User: What is the target, and where does the binder sit?

Expert: It is a pyridoxamine 5'-phosphate oxidase family protein from Nocardioides. The site is mostly a face of beta strands and adjoining loops, with a helical minibinder lying across it. All structures and outcomes here are computed predictions, not measurements.

User: The target sequence is: MNADERWFQGHLRELDEAECWELLRSCEVGRVAYVDARGPMVVPVTFVAEDASLLFRVSAYSELARHLPGAEAALEVDDIDYFTRSGWSVVLRGPIEVVPSDELPPVDARPTPWPEGQRSLYLRLTAALVTGRRLLEA

The starting binder, our first reference, is: GKTLEEVMEEHRKKMIKAAQELYKELKKENDADDPEALKKISKSVLDLIVEFFEGYMDVPEEYVQNNS

Here is the predicted structure of the unmutated complex.
């Protein structure tokens, strides 16, 4: 057995809340999950981490804009290095509210626009629950 | 064997399918016009999705150890 055959023996470790928020602040893309009359939905979104919440944006014309305000939702963020077979995943859960335009943070503290030039609705998920896991390199 | 990426993609597909099946079963067993029933259904389905998300890093040991 050579050394390469043992390199992927990582350790799964639970992250504490402070570690979760530190990782979330380093990322811009996640997946929001919610349930409406059509059933369960999981959709990618861009976000910025705040103190205990995530600010994210959706197209104002999207099904997300119609269904997420007032919903309970989950959001998952990960960063997996498939070469080293290591990484982390953070899950948040909580209510979603619309952020009115006069309550938005300065432009440089908002999620990256996507798609460019479309009208956006800004939403905030207030994290009632945060859990995280890390798979460490061996 | 499968790659880590393939295992994780299969996990996502399994999650969506399980959530869809639970939603359909709960709707059949409840009054779909009752707002409180719909709220409980939505919570139960979201609980399942969160369970899958929290298990996202729990790849089978054979893909972590045997492929290294």
């Amino acid at each position: 057995m050579n050394a390469d055959e043992r390199w992927f023996q990582g350790h799964l470790r639970e992250l504490d809340e402070a570690e979760c928020w530190e990782l979330l602040r380093s990322c811009e893309v996640g997946r929001v999950a919610y349930v409406d009359a059509r059933g369960p939905m999981v959709v990618p979104v861009t976000f910025v981490a705040e103190d205990a919440s995530l600010l994210f944006r959706v197209s104002a014309y999207s099904e997300l804009a119609r269904h997420l305000p007032g919903a309970e939702a989950a959001l998952e963020v990960d960063d997996i290095d498939y070469f080293t077979r290591s990484g982390w995943s953070v899950v948040l859960r909580g209510p979603i509210e619309v952020v009115p335009s006069d309550e938005l943070p300065p432009v440089d503290a908002r999620p990256t626009p996507w798609p460019e030039g479309q009208r956006s609705l800004y939403l905030r998920l207030t994290a009632a629950l945060v859990t995280g896991r890390r798979l460490l390199e061996a | 064997g499968k790659t880590l990426e393939e295992v994780m993609e299969e996990h996502r597909k399994k999650m969506i399918k399980a959530a869809q099946e639970l939603y359909k079963e709960l709707k059949k067993e409840n009054d779909a016009d009752d707002p409180e029933a719909l709220k409980k259904i939505s919570k139960s389905v979201l609980d399942l999705i969160v369970e899958f998300f929290e298990g996202y890093m729990d790849v089978p040991e054979e893909y972590v150890q045997n492929n290294s």

What does R12→K + Y23→L + L46→Q + Y63→E do to the binder?

Expert: This mutant underperforms badly in silico, yielding no reliable complex. Binder Y23 originally covers target V35 and R38 to P40, while binder L46 rests against target A33, E72, A73 and R93. Shrinking one and making the other polar may weaken the packing, though no replacement is isolated.

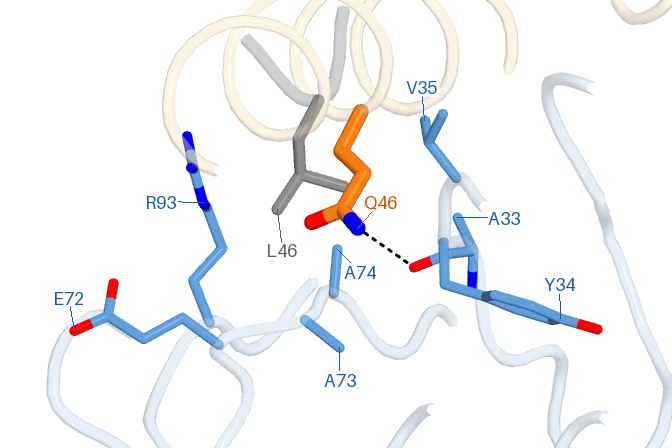
L46→Q near target A33, E72, A73 and R93, with the old side chain gray, the new one orange and target residues blue. Throughout, dashed lines are the polar contacts of just the one model drawn; a bond that most other predictions lack is treated as absent in the text.

User: And Y63→H alone?

Expert: It is level with the reference in silico. The tyrosine only grazes target R85 and the histidine has no lasting contact, so little seems at stake. The reference stays.

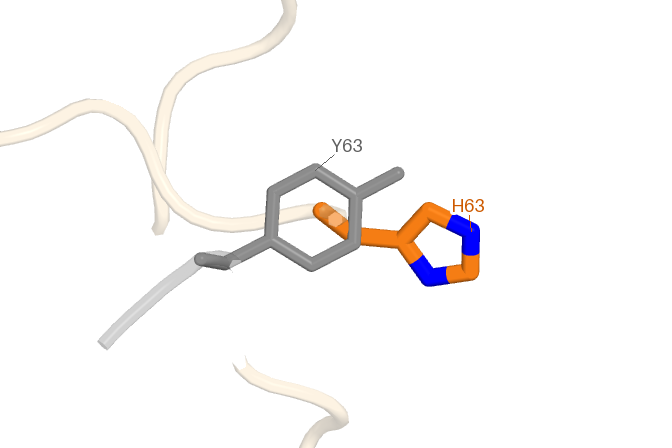
Y63→H, with the old binder overlaid on the new pose and no target residue close enough to draw.

User: What about L46→A + F53→R + V64→M?

Expert: It underperforms by a wide margin in silico, with no dependable pose. Binder F53 normally lies on target A33, A74, E76 and V91, and binder V64 on target F8. Putting a charge on that partly nonpolar surface while trimming binder L46 could be the cost.

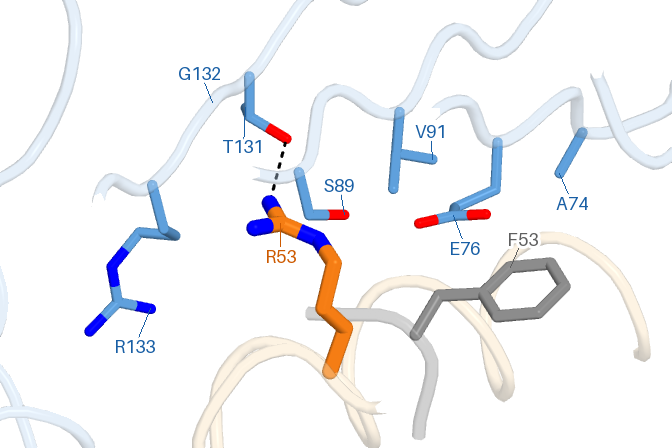
F53→R beside target A74, E76, V91 and R133.

User: How does E54→Y + D58→E + S68→E fare?

Expert: In silico, it falls far below the reference. The tyrosine keeps the hydrogen bond to target T131 and adds packing on S89, V91 and R133. Binder E58 preserves the salt bridge to target R133, while binder E68 loses a faint touch on target R85. A few contacts fade elsewhere, but nothing clearly explains so large a drop.

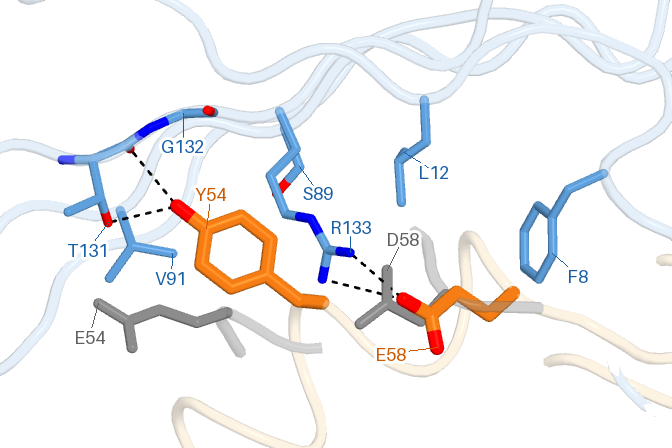
E54→Y + D58→E among target L12, V91, T131 and R133.

User: What happens with D58→A?

Expert: The mutant outperforms the reference in silico and replaces it. The salt bridge to target R133 disappears, and alanine merely brushes target L12. However, binder P60 and E61 now reach target L135, and binder Y63 settles on target R85. A small, helix-friendly residue may let this stretch sit closer.

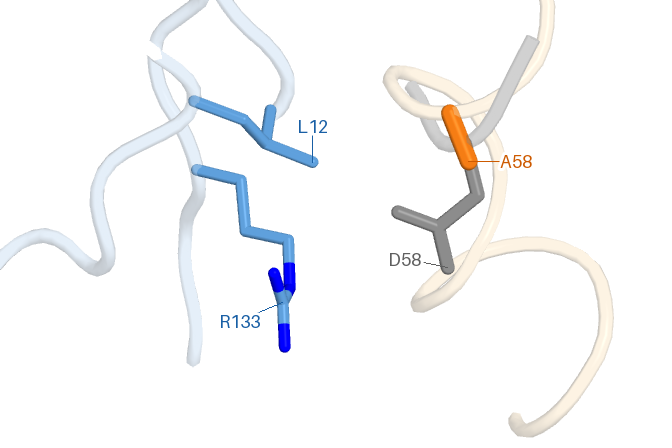
D58→A near target L12 and R133.

User: Next is E51→A + Y56→A + A58→P + Q65→I.

Expert: That underperforms severely in silico. Binder positions 51 and 65 make no stable contact before or after, but position 56 loses target E76 and D78. The proline reaches target I80, yet may distort the helix, which would fit the loss of the neighboring contacts with target L135.

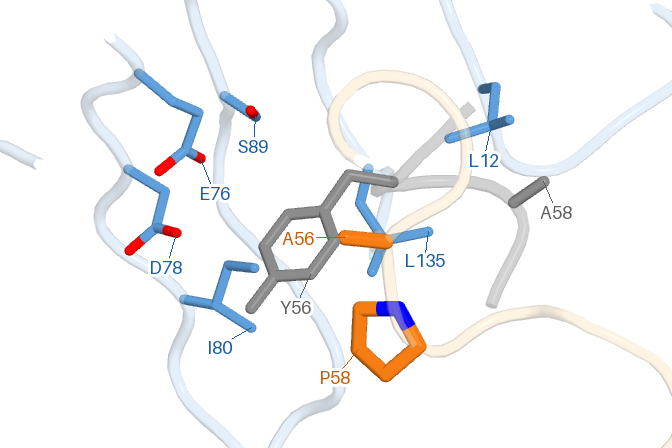
Y56→A + A58→P with target L12, E76, D78 and I80.

User: And R12→D + Y23→N + V45→T + Q65→L?

Expert: The result is a steep underperformance in silico. Binder D12 turns a like-charge encounter with target R31 into a salt bridge, T45 keeps valine's partners, and L65 stays off the interface. But binder N23 holds only target P40, giving up the ring's broad coverage, which plausibly outweighs the new charge pair.

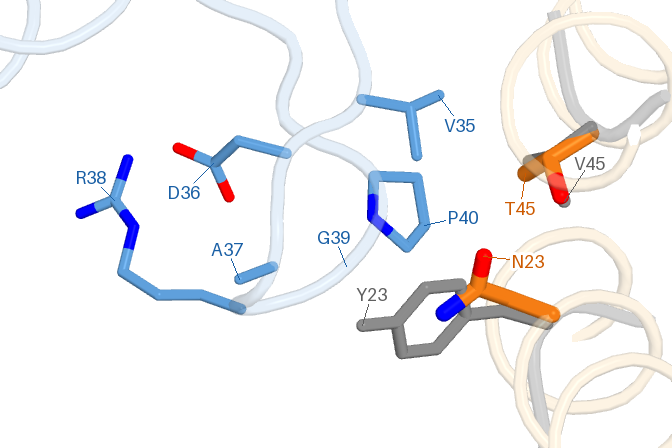
Y23→N + V45→T against target V35 through P40.

User: What about F53→Q + E54→Q + Y56→K?

Expert: This mutant greatly underperforms in silico, and its pose shifts. Binder Q54 gains backbone hydrogen bonds to target S89 and T131, but binder Q53 retains only target E76, and binder K56 finds no steady partner. Removing neighboring rings together may unsettle the helix's seating.

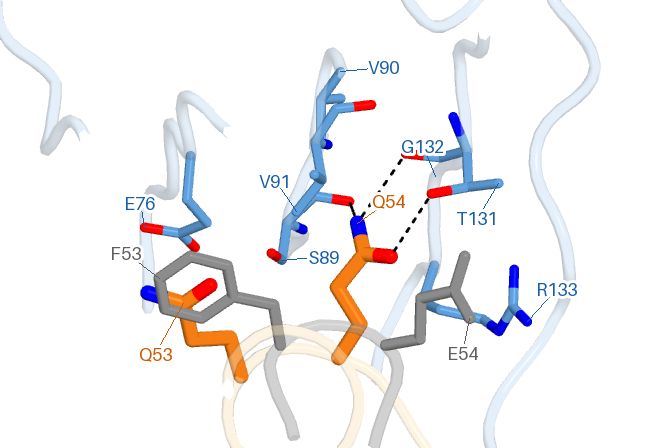
F53→Q + E54→Q near target E76, S89, V91 and T131.

User: How about Y23→F + S42→T + F53→Q + Y63→W?

Expert: It outperforms in silico, so all four replacements carry forward. Binder F23 gives up tyrosine's hydrogen bonds to the backbone of target D36 and A37 but still covers the loop, suggesting the ring matters more than the hydroxyl. Binder T42 stays on target V35, and binder W63 on target R85. Binder Q53 leaves target A33 but keeps E76 and V91, a mixed surface that could suit glutamine. Credit cannot be divided among them.

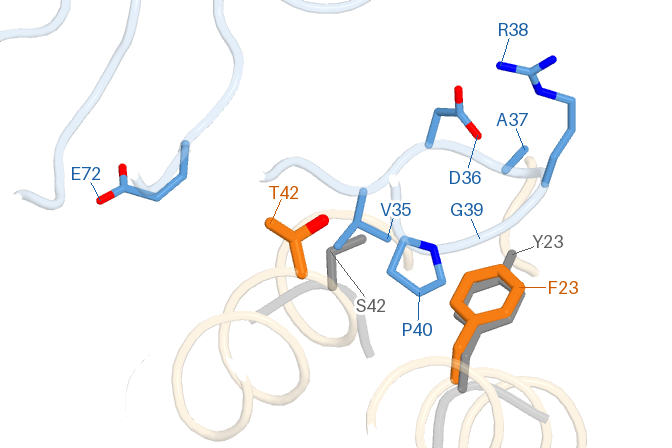
Y23→F + S42→T beside target V35, A37, R38 and P40.

User: What does L4→Y + E5→D + M8→L + F23→W do?

Expert: It underperforms heavily in silico, and no trustworthy pose emerges. The first three positions normally meet target I80, Y82 and R85. Reshaping that patch, or crowding the target loop with tryptophan, could be responsible.

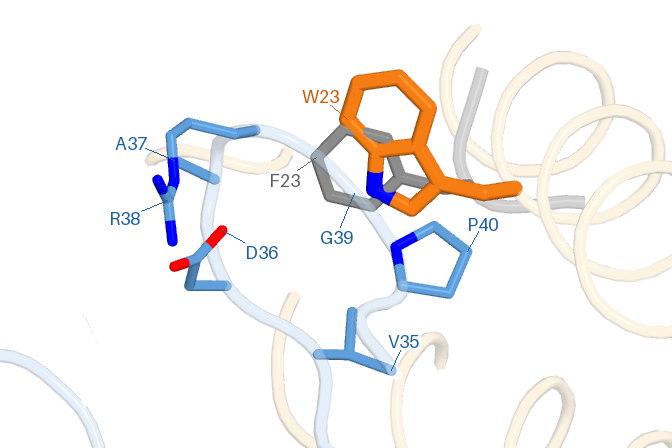
F23→W at the target stretch from V35 to P40.

User: And E25→K + E54→Q + E61→Q?

Expert: In silico, this one underperforms. Binder position 25 remains clear of the target. Binder Q54 keeps its hydrogen bond to target T131 but loses the packing there, while binder Q61 adds target L12 to L135. Contacts with target D36 and A37 also lapse, leaving the cause uncertain.

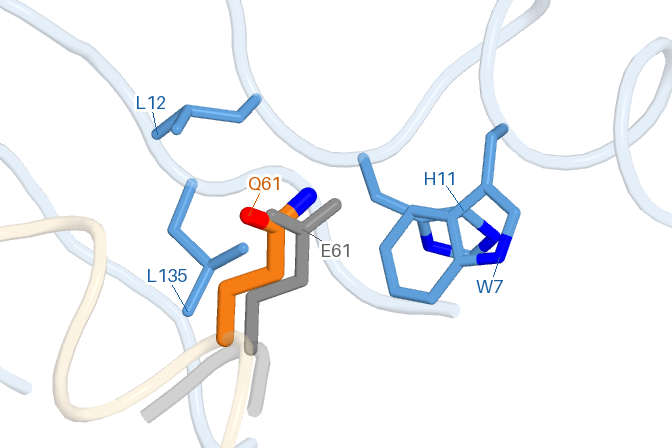
E61→Q near target H11, L12 and L135.

User: What about A32→P + Y56→K + E61→Q?

Expert: This combination outperforms in silico and becomes the reference. Binder K56 trades tyrosine's packing on target D78 and I80 for salt bridges with E76 and D78, a natural match for that acidic pair. It misses them in the earlier, shifted mutant, so context appears to matter. Binder P32 keeps target A37 and may stiffen its own loop, while binder Q61 again spans target L12 and L135. No replacement is tested alone.

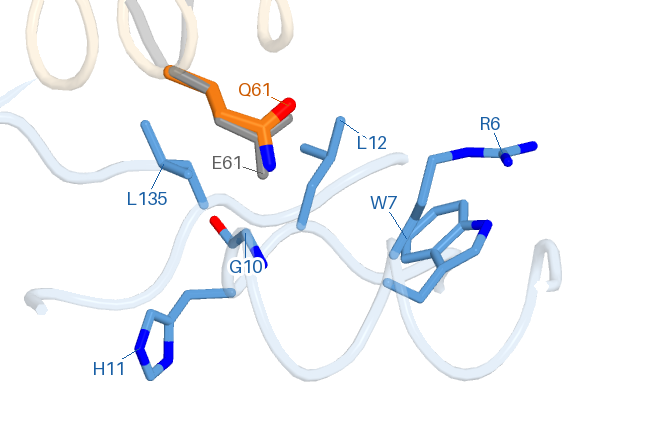
E61→Q with target W7, H11, L12 and L135.

User: And R12→Y?

Expert: It roughly ties in silico, and the reference is unchanged. In this reference the arginine has no stable partner, and tyrosine only skims target V42, so the position seems peripheral.

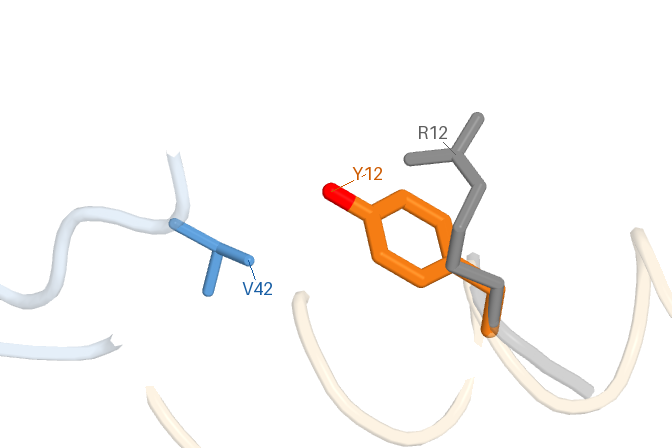
R12→Y beside target V42.

User: How does D33→W + I41→E + V45→M + L46→W fare?

Expert: It sharply underperforms in silico, with no credible complex. Binder D33 and I41 have only glancing contacts, but binder V45 fits against target V35 and P40, and binder L46 against target A33, E72 and A73. Larger side chains may not fit there.

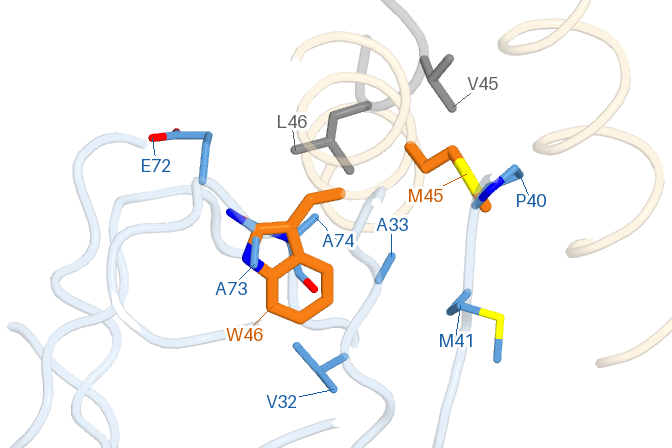
V45→M + L46→W overlaid on the earlier design's pose, near target A33, P40, E72 and A73.

User: What about F23→V?

Expert: This single replacement underperforms drastically in silico and leaves no convincing pose. Valine is hydrophobic, but probably too short to cover target V35, R38, G39 and P40 as the flat ring does. The mutants carrying leucine or asparagine here fit that reading.

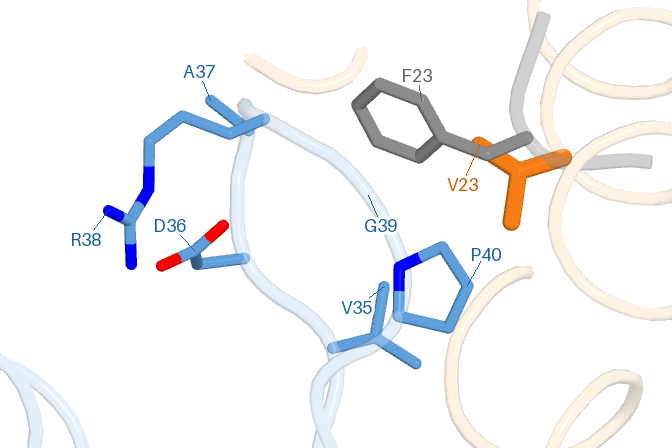
F23→V facing target V35, R38, G39 and P40.

User: And L4→F + P32→K + K43→Y + M57→F?

Expert: The mutant underperforms by a large margin in silico. Binder F4 trades target R85 for I80, and binder K32 lets go of target A37. Binder Y43 meets target E72, but the backbone hydrogen bond with target R93 is gone. Binder F57 keeps most of methionine's partners, though its rigid ring may displace nearby binder P60, which leaves target L135.

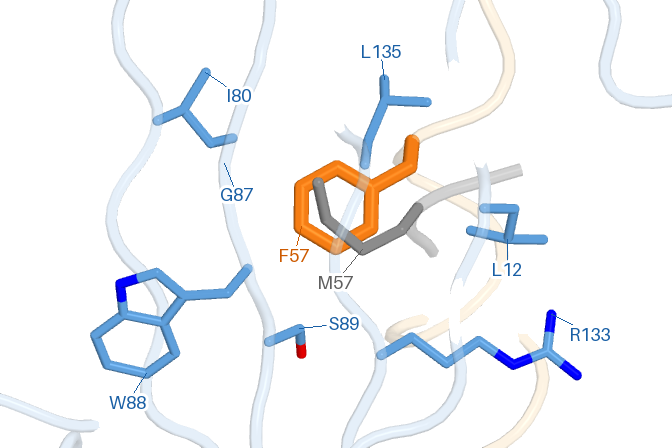
M57→F among target I80, G87, W88, S89 and L135.

User: Which design is best overall?

Expert: The one carrying Y23→F + A32→P + S42→T + F53→Q + Y56→K + D58→A + E61→Q + Y63→W. It far outperforms the start in silico, with a confidently predicted interface.

Its sequence is: GKTLEEVMEEHRKKMIKAAQELFKELKKENDPDDPEALKKITKSVLDLIVEFQEGKMAVPQEWVQNNS

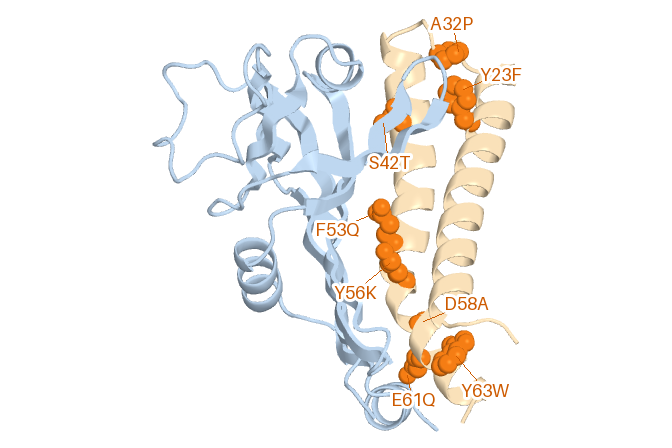
The final complex, with the target pale blue, the binder pale orange and side chains that differ from the start as orange spheres.

User: What does this target want from a binder?

Expert: The predictions favor phenylalanine or tyrosine at binder position 23, over target V35 to P40, and a small residue at 58. Single replacements give the most direct support at these positions.

With less certainty, they favor binder V45 and L46 as moderately sized nonpolar residues on target V35 and A33, flexible M57 on target I80 and G87 to S89, and L4 near target Y82. Polar partners complete the modelled interface: binder K56 for target E76 and D78, D47 for target R93, and E54 for target T131. Binder positions 12 and 63 look more tolerant.

The predictions argue against losing the ring at binder position 23 and, more tentatively, against shrinking or enlarging 46 or placing proline at 58. An extra salt bridge or hydrogen bond does not by itself raise predicted binding.